# Mutating a minibinder against a HepT-like protein

The target is a HepT-like domain-containing protein, or possibly one domain of it.

Target sequence: MPHNIALLRADIEDELAKLEELARVFDTVREKLDLEPAEVSVYDRGAIGYLLHNFYSGCENMFRRIAAFFENDIGTDTWHADLLRRMKLNVEGYRPAVIDDELYRLLQDFRGFRHVFRNAYSFELDWERERLVALRFETTLNLVREQVAAFLDGLDELR

Starting binder sequence: GIYLSDEAIELLLRLPELTTDQADNPEEYDELVKEMEEVIEKLGKLSPKLYEIAMKAFEKFKRTGYSHILFLAVVPVFAASENFEEWLKNR

The two are predicted to dock like this:
């Protein structure tokens, strides 16, 4: 077999381990989300912003590895969806969907935040917008963990 | 508290910015790491203490791959400074 699902699993598990480390760091600042906005320092806002940016970038890395493994020979005439949308689609003949609609919508919020974060100084963030995204971090990570694991387990069943 | 020159502030902010660029562009790792080294060398010319702080965090970043480490390393420098928050308001 020219492809090795075990190697893909190892790559994805390595990316997940990096996301788990982000979660541990996020726990050190989680209580800041419950403070009045005036009590949240610019340093806490920046730290949380970097964690949220790194979270989406890590998810994107995992999805790129999945796409490279399964979608290498899809013709570009029929396959124009961006990477995140592609992960929601069941690609007939190639792979099942990696994430469901709920996770897709949550990840769109993190993608949108990453775009804003890259275009501004880390200390100029709109805290209320940032806080709303940050409140979803733990739920989103849990869904990523669960759905990526289910995807990989489903591939083992097909062997 | 410590007064930070504009150049020191800009270099200290450039480090975490480069880690977000690296996270977004994993294929550019070697190029961006080289740029981080250049920033740290410039910090060293301004202050041996800033060099020590930045280099320690940078070595940890290289060993672990965790892109936020450089930002968290510079926060205490800014928080202890006399002037960073005023600089930020006036930029």
């Amino acid at each position: 077999m020219p492809h090795n699902i075990a190697l893909l699993r190892a790559d994805i598990e390595d990316e997940l381990a990096k996301l788990e480390e982000l979660a541990r760091v996020f726990d050190t600042v989680r209580e800041k989300l419950d403070l009045e906005p005036a009590e949240v320092s610019v340093y806490d806002r920046g730290a949380i912003g970097y964690l949220l940016h790194n979270f989406y970038s890590g998810c994107e890395n995992m999805f790129r590895r999945i796409a490279a493994f399964f979608e290498n020979d899809i013709g570009t005439d029929t396959w124009h969806a961006d990477l995140l949308r592609r992960m929601k689609l069941n690609v007939e003949g190639y792979r099942p969907a990696v994430i469901d609609d709920e996770l897709y919508r949550l990840l769109q919020d993190f993608r949108g935040f990453r775009h804003v974060f890259r275009n501004a100084y880390s200390f100029e963030l709109d805290w209320e917008r940032e806080r709303l995204v940050a409140l979803r971090f733990e739920t989103t990570l849990n869904l990523v963990r669960e759905q990526v694991a289910a995807f990989l387990d489903g591939l083992d069943e097909l062997r | 508290g410590i007064y930070l020159s504009d150049e020191a502030i800009e270099l200290l902010l450039r480090l975490p910015e480069l880690t977000t660029d690296q996270a977004d562009n994993p294929e550019e790792y070697d190029e961006l790491v080289k740029e981080m080294e250049e920033v740290i060398e410039k910090l060293g010319k301004l202050s041996p203490k800033l060099y020590e702080i930045a280099m320690k965090a940078f070595e940890k970043f290289k060993r672990t791959g965790y892109s936020h480490i450089l930002f968290l390393a510079v926060v205490p420098v800014f928080a202890a400074s006399e002037n960073f928050e005023e600089w930020l308001k006036n930029r």

Every structure and every effect on binding described here was computed, and none was measured in an experiment.

## Helices 1 and 4 and the target's aromatic residues

Step 1 introduced T20I into the starting binder and gave a better predicted binder. The threonine, in helix 1, had rested against target Y50 and H53. Isoleucine kept both contacts and also reached target F117, R118 and Y121. It is branched like threonine, but larger and wholly nonpolar, which probably suited the aromatic rings and the hydrocarbon stem of the arginine. Nearby, binder E17 gained contact with target Y121, while binder D24 lost a hydrogen bond to target S57. This variant became the template, the best design so far and the basis for further mutations.

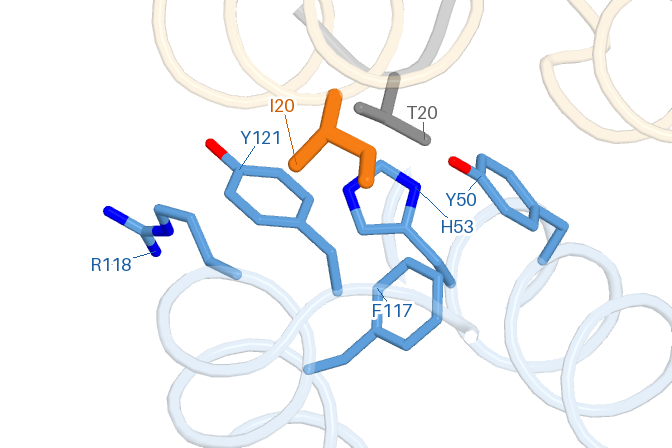
T20I beside target Y50, H53, F117, R118 and Y121, with the old side chain in gray, the new one in orange and target residues in blue. Only one of the repeated predictions is pictured each time, with dashes for its possible hydrogen bonds; the text follows the consensus of the predictions, so the two can differ.

In step 2, L13M/D24T/F78D made the design far less likely to bind, by the model. The variant could not be placed reliably, so only the template's contacts offer clues. Binder L13 had touched target F123, D24 had formed salt bridges with target R114 and R118, and F78 in helix 4 had lain against target Y43. Threonine cannot form a salt bridge, and aspartate is a poor substitute for an aromatic ring. Either change could have mattered, but their effects were not separated.

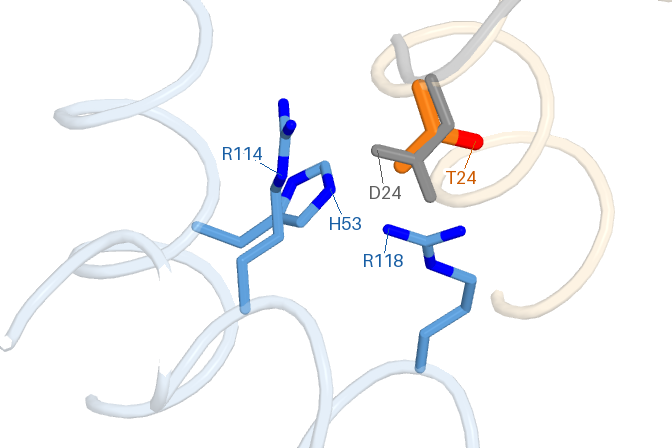
D24T near target H53, R114 and R118, with the variant laid onto the template's pose.

S67I, in step 3, was a large predicted loss. Binder S67, in helix 4, had sat against target Y50 and hydrogen-bonded to target N54. The variant had no dependable binding position. Isoleucine lacks the hydroxyl and needs more room, which suggests that this site calls for a small polar residue.

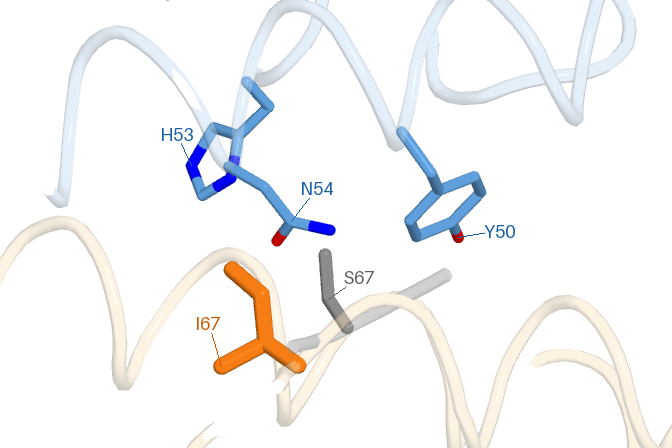
S67I near target Y50, H53 and N54, with the variant laid onto the template's pose.

Step 4 combined I20S/F71Q/L88M and ranked far lower, with no well-defined complex. Serine gave up the nonpolar bulk of binder I20. Glutamine replaced the F71 ring, which had covered target G46, A47, Y50 and F123, and methionine replaced L88, a helix 5 contact with target F123. Small residues such as glycine and alanine leave space for a partner's ring, so the F71 site plausibly favors an aromatic, although no single mutation can be blamed.

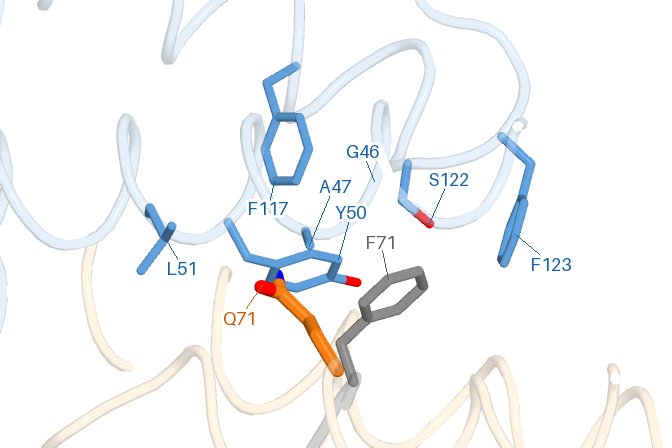
F71Q near target G46, A47, Y50 and F123, with the variant laid onto the template's pose.

The mutations of step 5, E17I/I20W/E85L, were computed to be unfavorable, and the binder's placement became uncertain. Binder E17 had touched target Y121, and E85 in helix 5 had hydrogen-bonded to target Y43, which leucine's side chain cannot do. Tryptophan may also have been too large for the space that binder I20 filled. All the replacements were hydrophobic, so added hydrophobicity was not enough in itself.

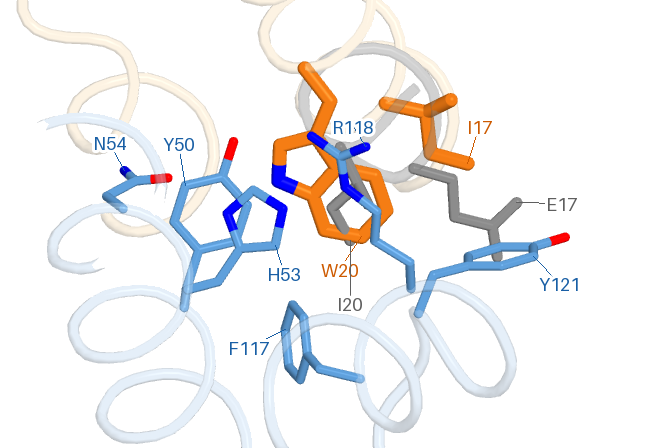
I20W and E17I with target Y50, H53, F117, R118 and Y121.

## The flanks at target Y43 and K18

Step 6 tested E17A/G65D/A79F, which yielded a much poorer predicted binder. Alanine shortened binder E17 beside target Y121, and phenylalanine put a large ring where A79, in helix 4, had met target Y43. Binder G65 had no lasting target contact, but glycine can adopt loop conformations that are harder for other residues. Crowding or loop strain was possible, though the model offered no trustworthy arrangement in which to check.

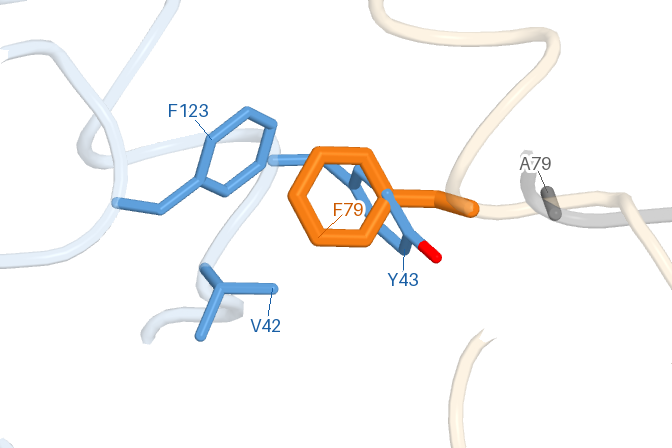
A79F near target V42, Y43 and F123, with the variant laid onto the template's pose.

With Y66N alone, in step 7, the design ranked far lower. Binder Y66, in the loop before helix 4, had lain against target K18, L22 and N54 and hydrogen-bonded to the backbone of K18. Asparagine can also form hydrogen bonds, but it has neither the reach nor the broad face of tyrosine. Losing these probably explains why the model no longer settled on a binding position.

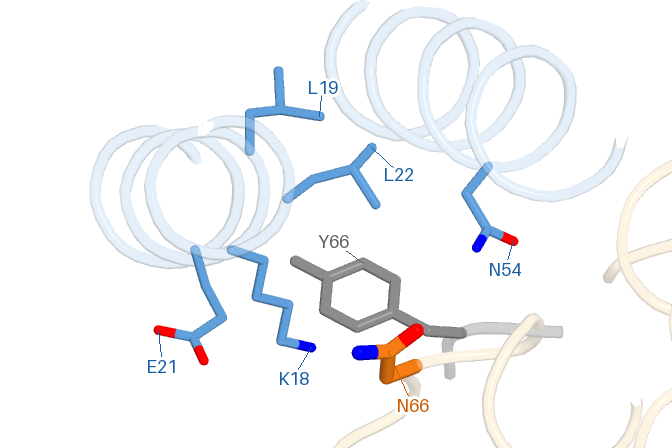
Y66N near target K18, E21, L22 and N54, with the variant laid onto the template's pose.

Step 8, A79D, brought a predicted loss. Aspartate still touched target Y43, but binder E85 lost its hydrogen bond to that tyrosine, and binder I20 lost contact with target R118. Aspartate holds its charge close to the backbone and favors helices less than alanine does, so it may have disturbed the local fit.

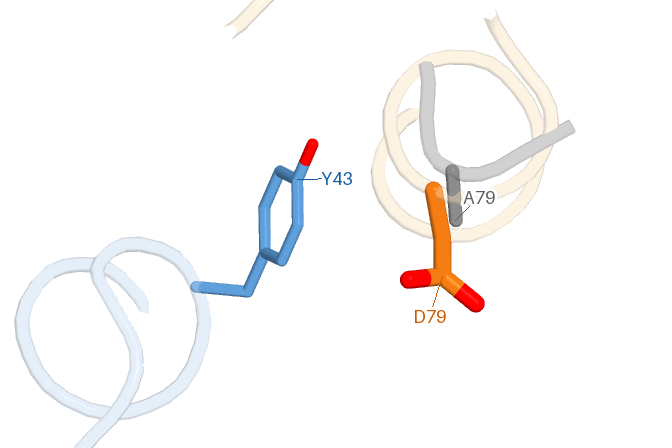
A79D beside target Y43.

In step 9, E85H/L88A was computed to be strongly unfavorable, and no reliable complex emerged. Both mutations lay in helix 5. Histidine altered the hydrogen-bonding partner of target Y43, while alanine removed most of the side chain that had met target F123. The pair may have loosened this helix's hold on the two rings.

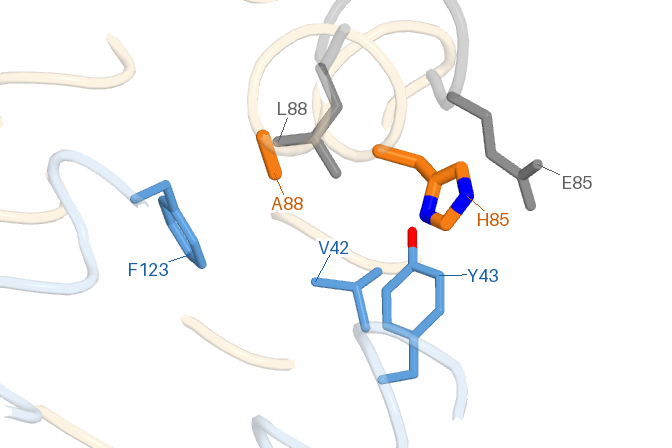
E85H and L88A with target V42, Y43 and F123.

## Around target F123, Y43 and A47

Step 10 introduced P16I/A79E, which ranked higher and became the template. Binder P16, in helix 1, had touched target Y50, whereas isoleucine met target F123. Binder E79 kept the contact with target Y43. Elsewhere, the binder gained a backbone hydrogen bond from T19 to target Y50, a salt bridge from D21 to target R118, and the hydrogen bond from D24 to target S57. Binder L13, E17 and H68 lost contact with target F123, Y121 and L51, respectively.

Replacing proline may have let helix 1 settle differently, although neither mutation was tested alone. The result also qualified step 8: a negative charge could be accommodated at binder position 79, perhaps because glutamate is longer than aspartate and better suited to a helix.

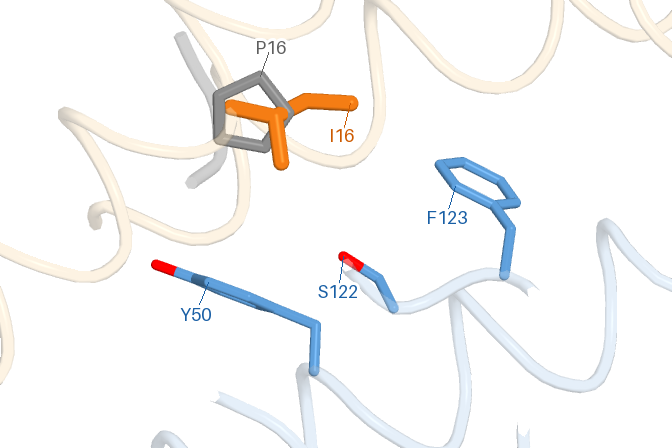
P16I with target Y50, S122 and F123.

After P26V/V75A/E85Y, in step 11, binding was far less likely by the model, which could not position the variant with any certainty. Binder P26, in a loop, had touched target N61, while V75 and E85 had both contacted target Y43. The mutations removed a loop constraint, shrank one neighbor of Y43 and enlarged another. Any of these could have upset the fit.

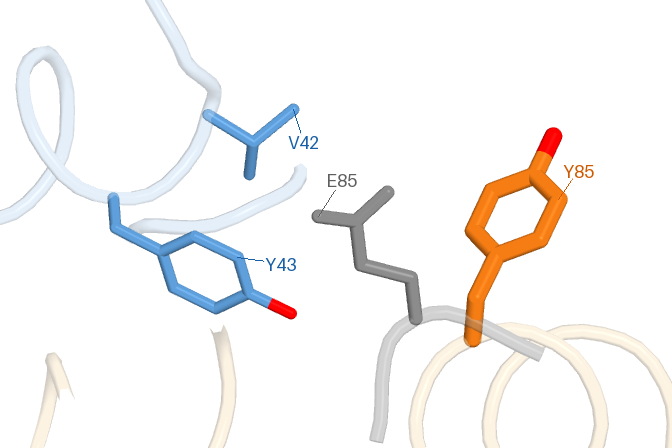
E85Y beside target V42 and Y43.

Step 12, R63K/L72F/E82D, was a predicted gain and supplied the next template. Binder L72, in helix 4, had touched only target A47, but phenylalanine extended to V25 and L51 as well. Binder L13 regained target F123 and T19 gained a hydrogen bond to target Y50, while H68 and F71 lost target L22 and F117, respectively. Neither binder position 63 nor 82 made steady target contact before or after. Better filling of a nonpolar patch by F72 is therefore the most direct explanation, though it was not isolated.

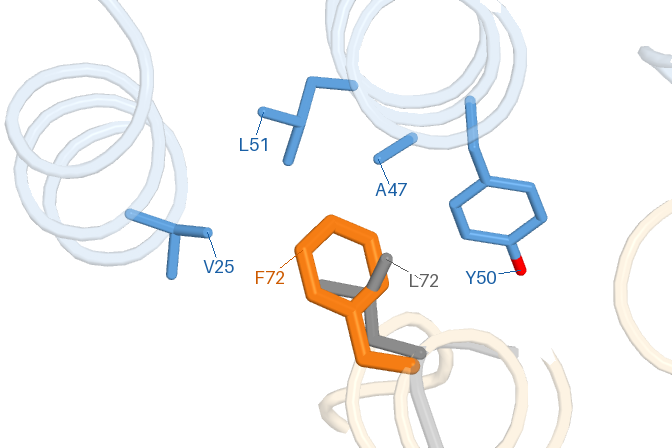
L72F with target V25, A47, Y50 and L51.

## The faces of helices 1 and 4 and the adjoining loop

L13Y/T19W/Y66K, in step 13, produced a far poorer predicted binder whose placement was unresolved. Tyrosine enlarged binder L13 beside target F123. Tryptophan replaced the small T19, which had touched and hydrogen-bonded to target Y50. Lysine removed the Y66 ring from target K18 and E21, and although it might have paired with E21, it would also have faced the like charge of K18. The outcome agreed with step 7, without singling out position 66.

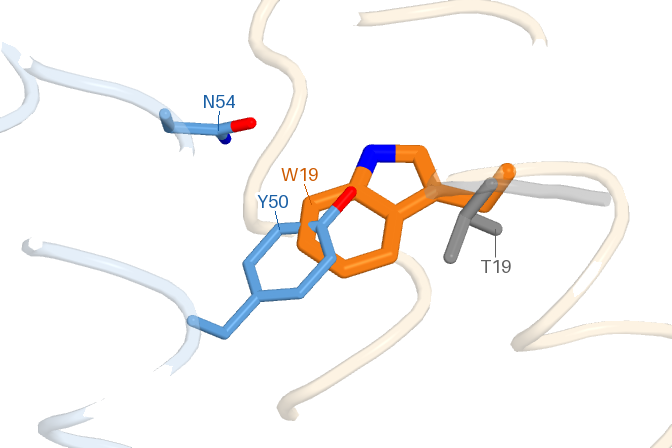
T19W near target Y50 and N54, with the variant laid onto the template's pose.

Step 14 made the single mutation P76D, which was computed to be favorable and was carried into the template. Neither residue at this helix 4 position made steady contact with the target. Binder D24 gained packing against target H53 and F71 regained target F117, while T19 lost a hydrogen bond to target Y50. These shifts do not clearly explain the gain. Proline lacks a backbone NH and can distort a helix, so its removal may have helped position the neighboring side chains.

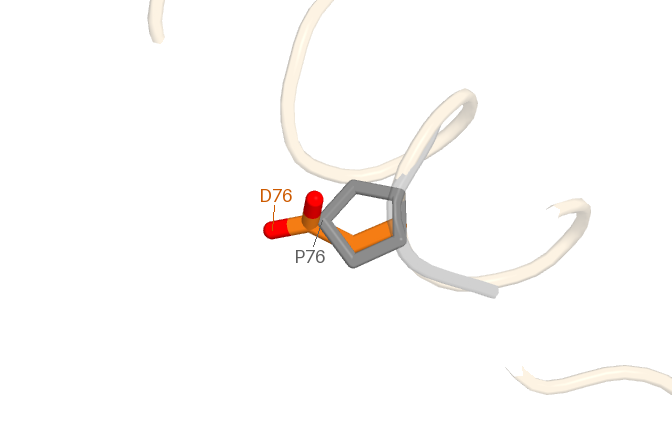
P76D, with no target residue close enough to be drawn.

In step 15, I16A/Y66N/F72K ranked far lower. Binder A16 only grazed target Y121, where isoleucine had met F123. Binder N66 kept target E21 but lost K18, and K72 kept target A47 but lost V25 and L51. Small gains at binder T19 and H68, which also lost target E21, evidently did not compensate. Each mutation reduced nonpolar coverage, and Y66N had already been unfavorable alone.

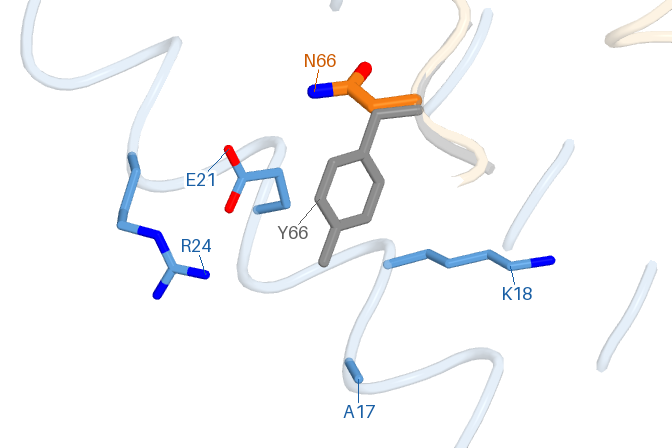
Y66N with target A17, K18, E21 and R24.

Step 16, D24H/H68D, resulted in a large predicted loss. Binder H24 touched and hydrogen-bonded to target R114, but the aspartate's salt bridges to R114 and R118 and its hydrogen bonds to H53 and S57 were gone. In helix 4, binder D68 kept target Y50 but lost V25 and E21, whose negative charge may have repelled it. The binder also lost the S67 hydrogen bond to target N54 and the packing of F78 against target Y43. Both mutations plausibly worsened the match of charges.

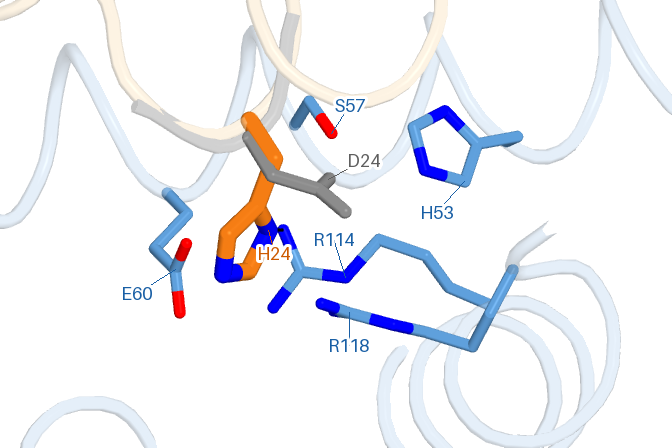
D24H with target H53, S57, R114 and R118.

## The interface as a whole

The best design was the template from step 14, carrying P16I/T20I/R63K/L72F/P76D/A79E/E82D. It ranked far higher than the starting binder, and its interface was modelled with confidence.

Final binder sequence: GIYLSDEAIELLLRLIELTIDQADNPEEYDELVKEMEEVIEKLGKLSPKLYEIAMKAFEKFKKTGYSHILFFAVVDVFEASDNFEEWLKNR

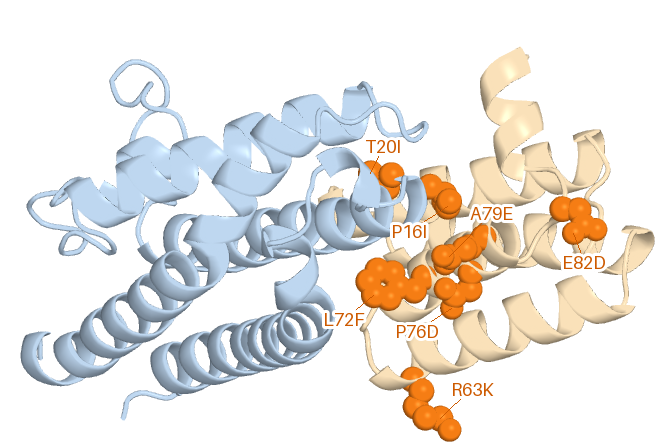
The final complex, with the target in pale blue, the binder in pale orange and the side chains that differ from the start as orange spheres.

The predictions favor a binder that covers this target's exposed rings with well-fitted nonpolar side chains. Binder I20 lies among target Y50, H53, F117, R118 and Y121, F71 covers target G46 and Y50, and F72 fills the patch at target V25, A47 and L51. Binder I16, F78, F84 and L88 meet target F123, while V75, F78, E79, F84 and E85 surround target Y43.

Around these contacts, the predictions favor a small hydrogen-bonding residue at binder position 67 for target N54, a tyrosine at 66 for target K18 and E21, and a carboxylate at 24 for target R114 and R118. They also prefer aspartate to proline at 76. Single mutations support the choices at binder positions 20, 66, 67 and 76, whereas the rest depend on modelled contacts and combined mutations. The predictions argue against isoleucine at 67, asparagine at 66 and aspartate at 79 and, less directly, against removing the charge at 24 or trading the nonpolar contacts for smaller or polar side chains.